# Changing an antibody Fv against dephospho-CoA kinase

The target was a dephospho-CoA kinase from Bacillota, possibly one domain of it. This enzyme catalyses the last step of coenzyme A synthesis.

Target sequence: MANNVKVILIGGSPMIGKTTLATELALKYRYNCISTDDIGEIVQTIIDINPMKDFDYREYYIKNSVEKLIKETLKYHKEIWKPIKHLIEIHSEWSNPIIIEGWALYPKLLRNIDKSNIKCLWLIAGENVLEKRILDKKEFYKGASNKEKMISNYLKRSKWHNKKIYDEVVELDDDYIMIDKDLTKEELVDKAMQLLSGNSE

The site was a mostly helical surface, rich in lysine and glutamate, with some hydrophobic and loop residues among them.

Starting Fv: VH: QVQLVQSGAEVKKPGSSVKVSCKASGGSLSNLAVSWVRQAPGQGLEWMGGILPLIDETNYAQKFQGRVTITADESSAYMELSSLRSEDTAVYYCATSLDEDDDDVLAYWGQGTLVTVSS VL: DIQMTQSPSTLSASVGDRVTITCRASQNVKKFLAWYQQKPGKAPNLLIYKASTLHTGVPSRFSGSGSGTEFTLTISSLQPDDLATYYCQQGYRDWTFGQGTKVEVK

A model of the two together, with the target as the first chain:
């Protein structure tokens, strides 16, 4: 890996392997590691940003349109962007090296950040892989009043998010990892390390 | 869709401040980027700064840093320019992005507000 | 700031001519470039964004191309209504405009 990297950002949709990759890279490079989900939980203690606060989470997915799910996801991610950006800047400037992973990271949000010691990895799911992983998430749907509706809405929003990240990556001409078949953890880590060490531009 | 109406022309003395308003109709500013752009007589367009109203995040052009303040809510945006000089005589425009995804362009423009600075 | 340089400053052409305006960025702005038309006494109008995407309602004789640091606005067949000043604008970082190109018909 390049010897001046202070921040590694790992983006992509839920279920695509971001946390696994982040954990493995943190062990290899001896970096700290945090999820944007954790940042969101911290922010929630200060301001009320949780769109699901009045729902059991399963009912949230069942009772809301996909369009509303998308709109509220974007709003939530924009509301936590300032804290995320600040953390990136602190660690790029003077704190210990860190890996930040999460679905709240978007390529376009990073345009205005000095990236001289920051590396970004984008994980993009092939459609069949994304569907398979979402359908296999059985514990998430357990006890739902309408499992079929919950699965359908969650899948549609996940496809939207995956496509949004992909479209932004292409528009910005950023590097990414396409996950169009099941990769071993070792294969995913190897692909990530190749991008981190060789392709800075 | 979104229509922007700006406050009327102003005549100011050097050293004073001006605050120009921009009111949205036909839609909300909440999910749009709002910019202020000025144009001195016979000159080109000059971006002054912008705001994301949803999160109250501002960004100012280096030339205006320290003199400009941009604020907004879901229906209106404001630009205040302090320590006015004669070279600040210009038409001041507000403009919004196309939508929440295409926030890097200025799609909808107000009619402009002439600010004249003279002793 | 990212500097945007347009050429030419002024352009005179006949009705029906193919007209080309060039915009160069001091840094790589990817495809985050927009073109605007401004007629005297009026606010600017968006023509093209993301380098090549035609805004709704803009005549098809307008087109844009380029990426990175060099961009082109083309009017395939100049019309009398195209008398205006044209501006490029990068939207990659802290938006800046080119100096403008005044187009005079005939």
């Amino acid at each position: 890996m390049a010897n001046n990297v202070k921040v590694i950002l790992i983006g992509g949709s839920p279920m695509i392997g971001k946390t696994t990759l982040a954990t493995e890279l943190a062990l290899k490079y001896r970096y700290n590691c945090i999820s944007t989900d954790d940042i969101g939980e911290i922010v929630q203690t200060i301001i009320d940003i949780n769109p699901m606060k009045d729902f059991d989470y399963r009912e949230y997915y069942i009772k809301n349109s996909v369009e509303k799910l998308i709109k509220e996801t974007l709003k939530y991610h924009k509301e936590i962007w300032k804290p995320i950006k600040h953390l990136i800047e602190i660690h790029s400037e003077w704190s210990n090296p860190i890996i930040i992973e999460g679905w709240a990271l978007y390529p376009k949000l990073l345009r205005n950040i000095d990236k001289s010691n920051i590396k970004c990895l984008w994980l993009i799911a092939g459609e069949n892989v994304l569907e398979k992983r979402i359908l296999d998430k059985k514990e998430f749907y357990k006890g739902a009043s309408n499992k079929e509706k919950m699965i359908s809405n969650y899948l549609k929003r996940s496809k939207w998010h995956n496509k949004k990240i992909y479209d932004e990556v292409v528009e910005l001409d950023d590097d990414y990892i396409m996950i169009d078949k099941d990769l071993t953890k070792e294969e995913l880590v190897d692909k990530a390390m190749q991008l981190l060490s060789g392709n800075s531009e | 869709q979104v229509q922007l109406v700006q406050s009327g022309a102003e005549v100011k003395k050097p050293g004073s401040s001006v605050k120009v308003s921009c009111k949205a109709s036909g839609g909300s500013l909440s999910n749009l980027a709002v910019s202020w752009v000025r144009q001195a007589p016979g000159q080109g367009l000059e971006w002054m700064g912008g705001i994301l109203p949803l999160i109250d995040e501002t960004n100012y052009a280096q030339k205006f840093q320290g003199r400009v303040t941009i604020t907004a809510d879901e229906s209106s945006a404001y630009m205040e320019l302090s320590s006015l000089r004669s070279e600040d005589t210009a038409v001041y425009y507000c403009a919004t992005s196309l939508d929440e995804d295409d926030d890097d362009v200025l799609a909808y423009w107000g009619q402009g507000t002439l600010v004249t600075v003279s002793s | 700031d990212i500097q945007m340089t347009q050429s030419p400053s002024t352009l005179s052409a006949s009705v029906g001519d193919r007209v080309t305006i060039t915009c160069r960025a001091s840094q790589n702005v990817k495809k985050f470039l927009a073109w605007y038309q401004q007629k005297p006494g009026k606010a600017p109008n968006l023509l093209i964004y993301k380098a090549s995407t035609l805004h709704t309602g803009v005549p098809s004789r307008f087109s844009g191309s380029g990426s990175g640091t060099e961009f082109t606005l083309t009017i395939s067949s100049l019309q009398p209504d195209d008398l205006a000043t044209y501006y490029c604008q990068q939207g990659y970082r802290d938006w800046t405009f080119g100096q403008g190109t005044k187009v005079e018909v005939k």

Every structure and effect here came from comparing computed models, and none was measured. Binder residues carry HC (heavy chain) or LC (light chain) and are numbered sequentially along each chain; unlabelled residues are the target's. Each design was compared with the parent sequence, the best one up to that point.

## Design 1: LC Phe32Gln

This change replaced an aromatic ring in CDR-L1 with a polar amide. The starting Fv could not be placed reliably on the target, so LC Phe32 had no known partners. The binder with LC Phe32Gln was predicted to underperform the parent sequence. Its placement was also uncertain, leaving no contacts to explain the drop.

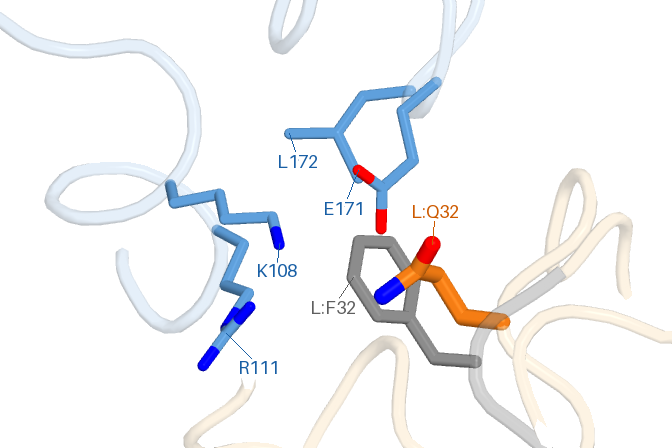
LC Phe32Gln is shown with Lys108, Arg111, Glu171 and Leu172, with the old side chain gray, the new one orange and target residues blue. These views use one predicted model apiece and draw its polar contacts as dashes; the discussion ignores those that don't recur across predictions.

## Design 2: LC Lys30Arg

LC Lys30, also in CDR-L1 and without known partners, became arginine. The variant was expected to keep about the affinity of the parent sequence. It still had no dependable binding position, and the change was set aside.

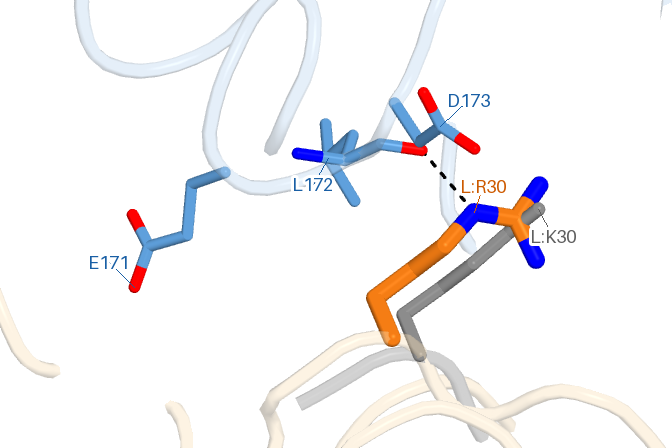
LC Lys30Arg is shown with Glu171, Leu172 and Asp173.

## Design 3: HC Asp103Thr and LC Phe32Tyr

These changes removed a charge from CDR-H3 and added a hydroxyl to the CDR-L1 ring, neither of which had assignable contacts. Of the two, the parent sequence was the better predicted binder. The variant's placement stayed unresolved, and the loss could not be traced to either change.

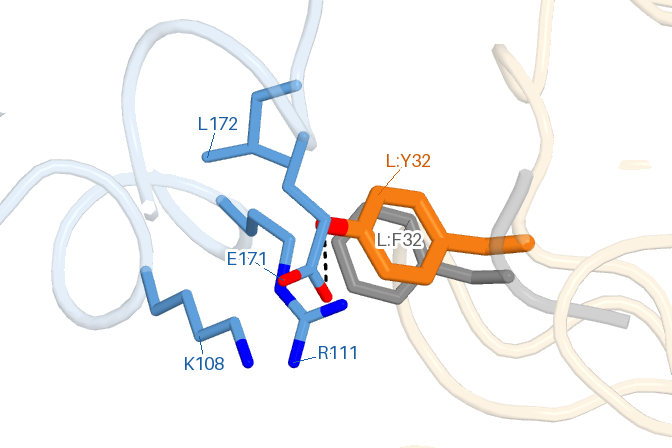
LC Phe32Tyr is shown with Lys108, Arg111, Glu171 and Leu172.

## Design 4: HC Asp102Trp and LC Asp94Trp

Aspartates in CDR-H3 and CDR-L3, both without known partners, became tryptophans. Predicted binding went sharply up, and this design became the parent sequence.

The Fv now sat in a well-defined position, with HC Trp102 against Lys78 and Leu109, and LC Trp94 against Asn112. Broad indole rings can cover both leucine and the hydrocarbon stem of lysine, which may have anchored the loops. Neither change was tested alone.

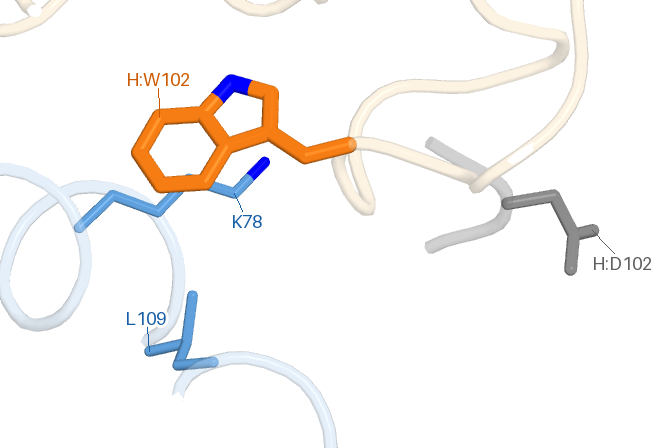
HC Asp102Trp is shown with Lys78 and Leu109, with the two binders superposed.

## Design 5: HC Ile55Arg

HC Ile55 in CDR-H2 rested against Glu79. The models suggested that arginine there probably impaired binding, and the change was not kept.

HC Arg55 lay against Lys78 and Trp81, its charge close to that of Lys78. HC Trp102 lost its packing on Lys78 and Leu109. In this arrangement, those costs may have outweighed new contacts with Lys108, Arg111 and Asp173.

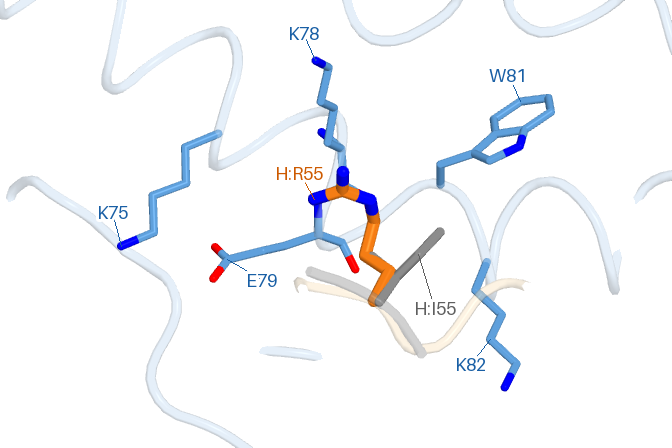
HC Ile55Arg is shown with Lys75, Lys78, Glu79, Trp81 and Lys82.

## Design 6: HC Asp104Asn

HC Asp104 in CDR-H3 formed a salt bridge with Arg111. The binder with the neutral amide roughly matched the parent sequence in predicted binding and was not carried forward.

HC Asn104 made no lasting contact, and LC Lys50 lost its salt bridge with Glu171. HC Asp103 paired with Lys108, though near the like-charged Glu171. These ion pairs seemed either exchangeable or worth little.

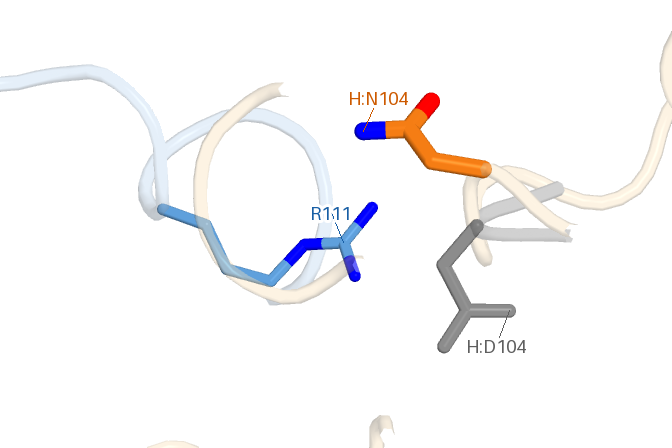
HC Asp104Asn is shown with Arg111.

## Design 7: HC Asp103Ser and LC Phe32Glu

HC Asp103 had no consistent partner in the parent sequence, while LC Phe32 packed against Arg111, Glu171 and Leu172. The variant was predicted to lose much of its affinity.

It could no longer be placed reliably. Trading a packed ring for a carboxylate near Glu171 was a plausible cause, although HC Ser103 may have contributed.

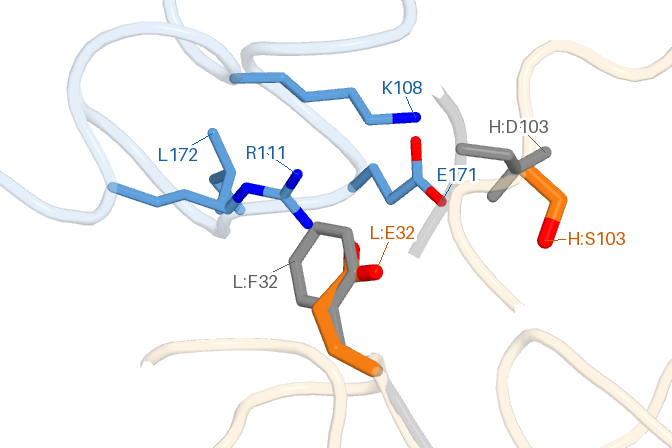
LC Phe32Glu and HC Asp103Ser are shown with Lys108, Arg111, Glu171 and Leu172, with the two binders superposed.

## Design 8: LC Lys30Arg and LC Gly91Tyr

LC Lys30 lay against Leu172, and LC Gly91 in CDR-L3 made a backbone hydrogen bond to Arg111. The variant was the better predicted binder and became the parent sequence.

LC Arg30 kept the packing and added a hydrogen bond to the Leu172 backbone, a good partner for guanidinium. LC Tyr91 retained the bond to Arg111 and may have stiffened its loop. The salt bridge from LC Lys50 to Glu171 disappeared. Arginine had been tested alone only in the unplaced starting Fv, so the credit stayed with the pair.

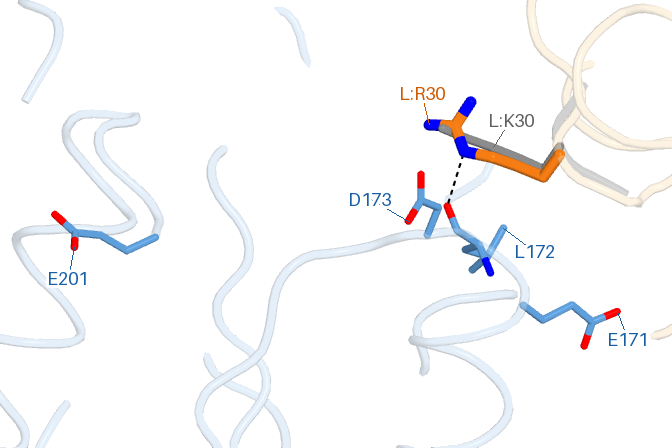
LC Lys30Arg is shown with Glu171, Leu172, Asp173 and Glu201.

## Design 9: LC Phe32Trp

LC Phe32 now sat among Lys108, Arg111, Glu171 and Leu172. With tryptophan there, predicted binding fell steeply against the parent sequence, which was retained. The defined binding position was lost, suggesting that the larger ring did not fit.

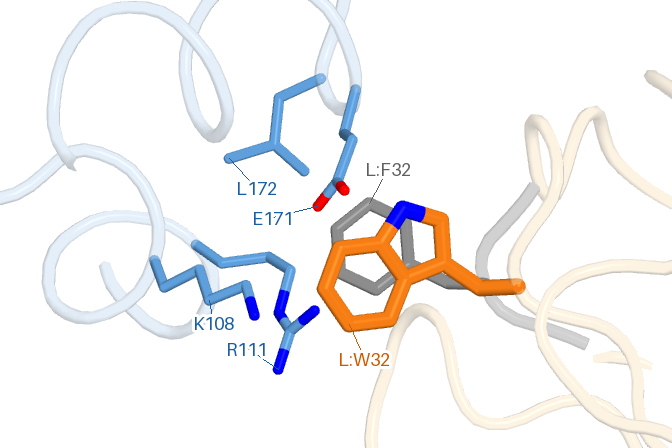
LC Phe32Trp is shown with Lys108, Arg111, Glu171 and Leu172.

## Design 10: LC Phe32Tyr

The same ring, with the same neighbours, received a hydroxyl. This probably weakened binding, according to the models, and was not kept.

LC Tyr32 preserved the packing and hydrogen-bonded to Glu171, while HC Ile55 gained contact with Lys78. These contacts did not explain the loss. Together with the other replacements, it suggested a space suited to phenylalanine's size and nonpolar edge.

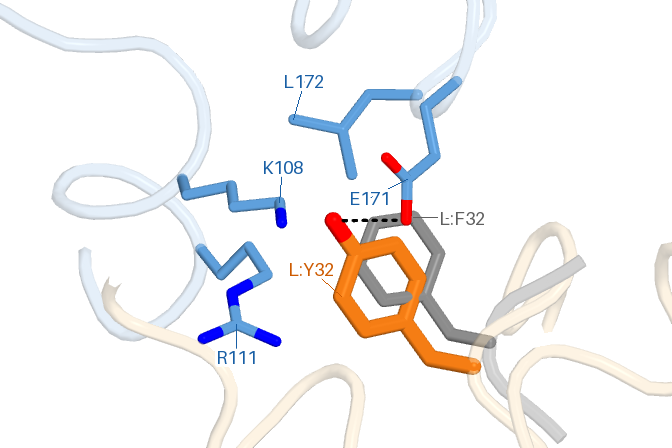
LC Phe32Tyr is shown with Lys108, Arg111, Glu171 and Leu172.

## Design 11: LC Arg93Lys

LC Arg93 in CDR-L3 only grazed Arg111, Asn112, Ile113 and Asp114. The binder with lysine was predicted to match the parent sequence, which stayed in place. LC Lys93 brushed Arg111 and Asn112, so the guanidinium had apparently contributed little.

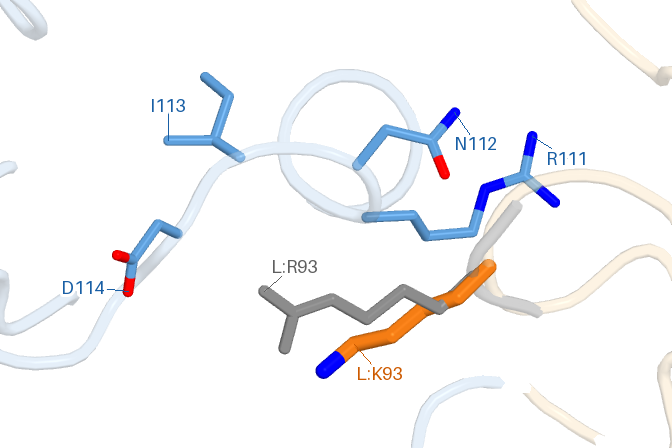
LC Arg93Lys is shown with Arg111, Asn112, Ile113 and Asp114.

## Design 12: HC Ile55Arg

HC Ile55, still against Glu79, was changed to arginine in a parent sequence that now carried LC Arg30 and LC Tyr91. The variant was predicted to gain affinity and became the parent sequence.

HC Arg55 packed on Trp81 and Leu109, despite the nearby charge of Arg111. HC Glu57 gained a hydrogen bond to Asn112 as LC Trp94 lost its backbone bond there, and HC Asp103 paired with Lys108, close to Glu171. Unlike in design 5, HC Trp102 kept its packing. The light-chain changes may have let arginine reach this patch without displacing the tryptophan.

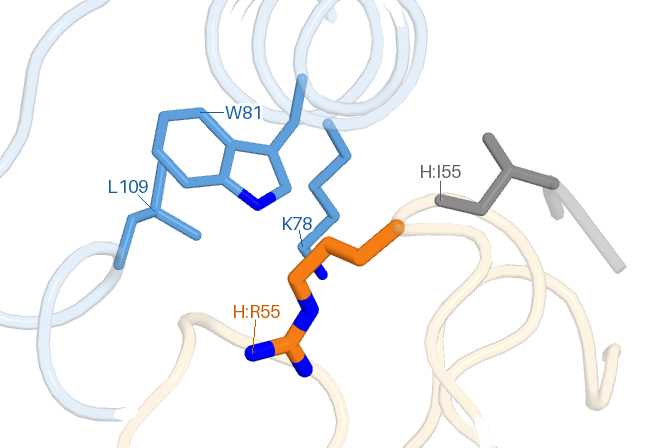
HC Ile55Arg is shown with Lys78, Trp81 and Leu109, with the two binders superposed.

## Design 13: HC Arg55Gly and HC Asp56Asn

HC Arg55 covered Trp81 and Leu109, while HC Asp56 packed and formed a salt bridge with Lys82. The parent sequence remained the better predicted binder.

HC Gly55 only skimmed Lys78, Trp81 and Lys82, and HC Asn56 held no partner. HC Leu54 reached Leu109, but the bonds from HC Glu57 to Asn112 and HC Asp103 to Lys108 vanished. Lost packing and lost charge pairing could both have mattered.

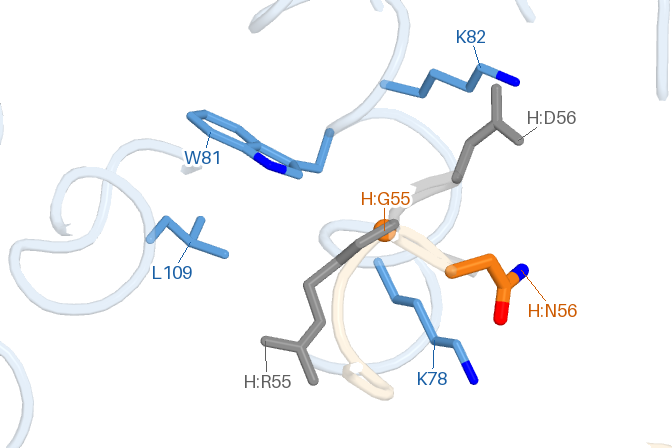
HC Arg55Gly and HC Asp56Asn are shown with Lys78, Trp81, Lys82 and Leu109.

## Design 14: HC Asp103Ser and LC Tyr92Trp

HC Asp103 paired with Lys108, sat near Glu171 and made a backbone hydrogen bond to Arg111. LC Tyr92 also bonded to Arg111 through the backbone and packed on it and Leu172. Predicted binding went far down, and the design was dropped.

No reliable placement survived. Crowding by tryptophan or loss of the aspartate could have been responsible. HC Ser103 also appeared in design 7, but was never tested alone.

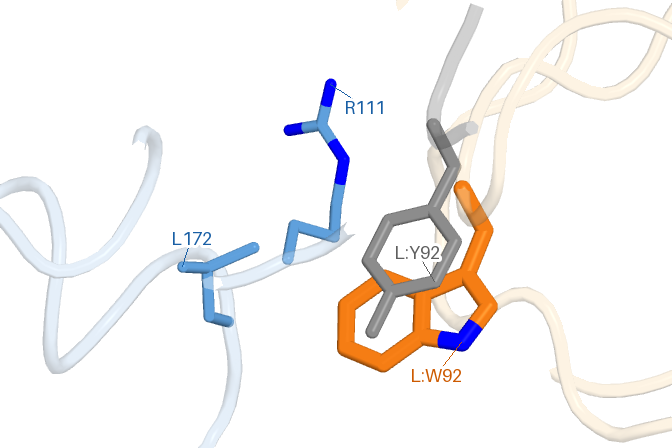
LC Tyr92Trp is shown with Arg111 and Leu172.

## Design 15: HC Leu52Glu

HC Leu52 in CDR-H2 made only glancing contact with Asn112. Glutamate there probably improved binding in the models, and this design became the parent sequence.

HC Glu52 had no stable target contact, so the benefit seemed indirect. HC Leu54 gained packing on Lys75, HC Arg55 gained Lys78 and escaped the charge of Arg111, and LC Trp94 regained its backbone bond to Asn112. This apparently outweighed losing the bonds from HC Glu57 to Asn112 and HC Asp103 to Lys108.

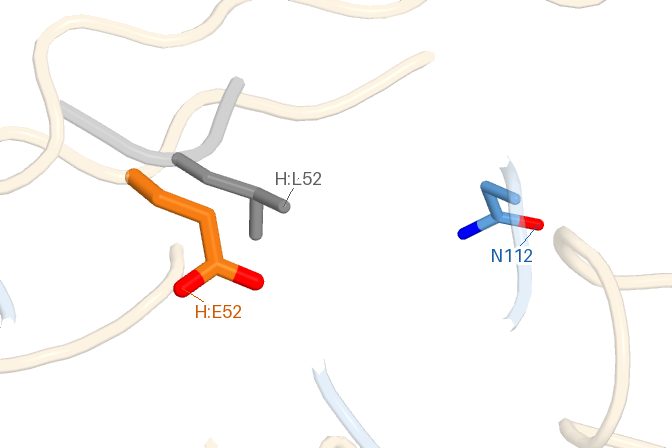
HC Leu52Glu is shown with Asn112.

## Design 16: HC Leu54Ile and LC Trp95Ile

HC Leu54 packed on Lys75, Lys78 and Glu79, while LC Trp95 had no regular target contact. The binder with both isoleucines was predicted to match the parent sequence and was not adopted.

HC Ile54 kept the same partners, as might be expected of an equally sized aliphatic group, and LC Ile95 likewise held none. Bonds regained from HC Asp103 to Lys108 and from the LC Tyr92 backbone to Arg111 brought no net benefit.

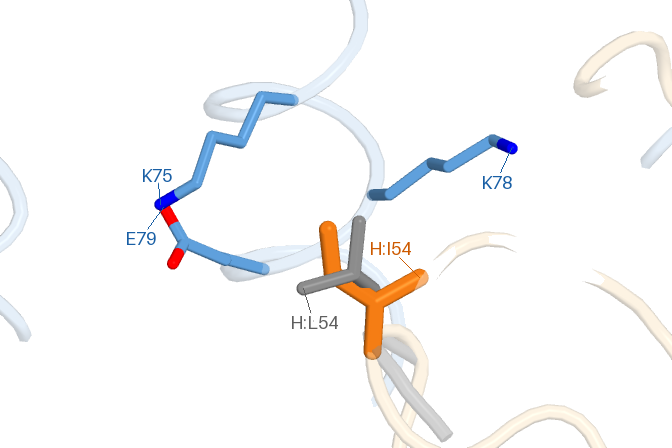
HC Leu54Ile is shown with Lys75, Lys78 and Glu79.

## Design 17: HC Leu54Phe

HC Leu54, lying across Lys75, Lys78 and Glu79, became phenylalanine. The variant was predicted to lose a great deal of affinity and was discarded.

HC Phe54 touched Lys75 and Lys78 but lost Glu79, and HC Arg55 came away from Lys78, Trp81 and Leu109. HC Asp103 paired with Lys108, again near Glu171. The bulkier ring probably pushed the neighbouring arginine off its patch.

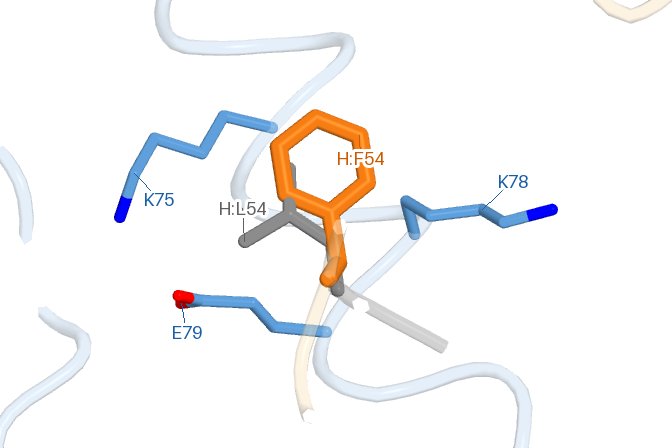
HC Leu54Phe is shown with Lys75, Lys78 and Glu79.

## The final sequence

Design 15 was the best overall, with a confidently modelled interface and far better predicted binding than the start. It carried HC Leu52Glu, HC Ile55Arg, HC Asp102Trp, LC Lys30Arg, LC Gly91Tyr and LC Asp94Trp.

Final Fv: VH: QVQLVQSGAEVKKPGSSVKVSCKASGGSLSNLAVSWVRQAPGQGLEWMGGIEPLRDETNYAQKFQGRVTITADESSAYMELSSLRSEDTAVYYCATSLDEDWDDVLAYWGQGTLVTVSS VL: DIQMTQSPSTLSASVGDRVTITCRASQNVRKFLAWYQQKPGKAPNLLIYKASTLHTGVPSRFSGSGSGTEFTLTISSLQPDDLATYYCQQYYRWWTFGQGTKVEVK

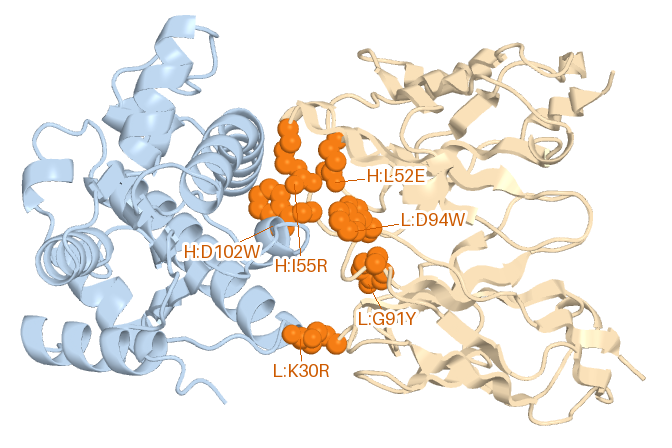
The whole complex is shown with the target pale blue, the binder pale orange and side chains that differ from the start as orange spheres.

## What the predictions favored

The predictions favored well-fitted packing against this charged surface. HC Trp102 lay among Leu74, Lys78, Tyr106, Lys108, Leu109 and Lys164, with hydrogen bonds to Arg111 and Glu168, while its companion LC Trp94 covered Asn112. The patch around Arg111 and Leu172 suited LC Phe32, supported by LC Arg30, LC Tyr91 and LC Tyr92.

In CDR-H2, the models preferred a medium aliphatic side chain at HC 54, glutamate at HC 52 and, given the light-chain changes, arginine at HC 55. HC Asp56, HC Glu57, HC Asp101 and LC Lys50 formed salt bridges with Lys82, Lys85, Lys164 and Glu171, respectively, though gaining or losing ion pairs was a poor guide to outcome.

The predictions argued against larger or more polar residues at LC 32, phenylalanine at HC 54, and stripping HC Arg55 and HC Asp56 together. Replacing HC Asp103 was suspect but never isolated. Above all, they disfavored changes that pulled HC Trp102 or HC Arg55 off the surface around Lys78 and Leu109.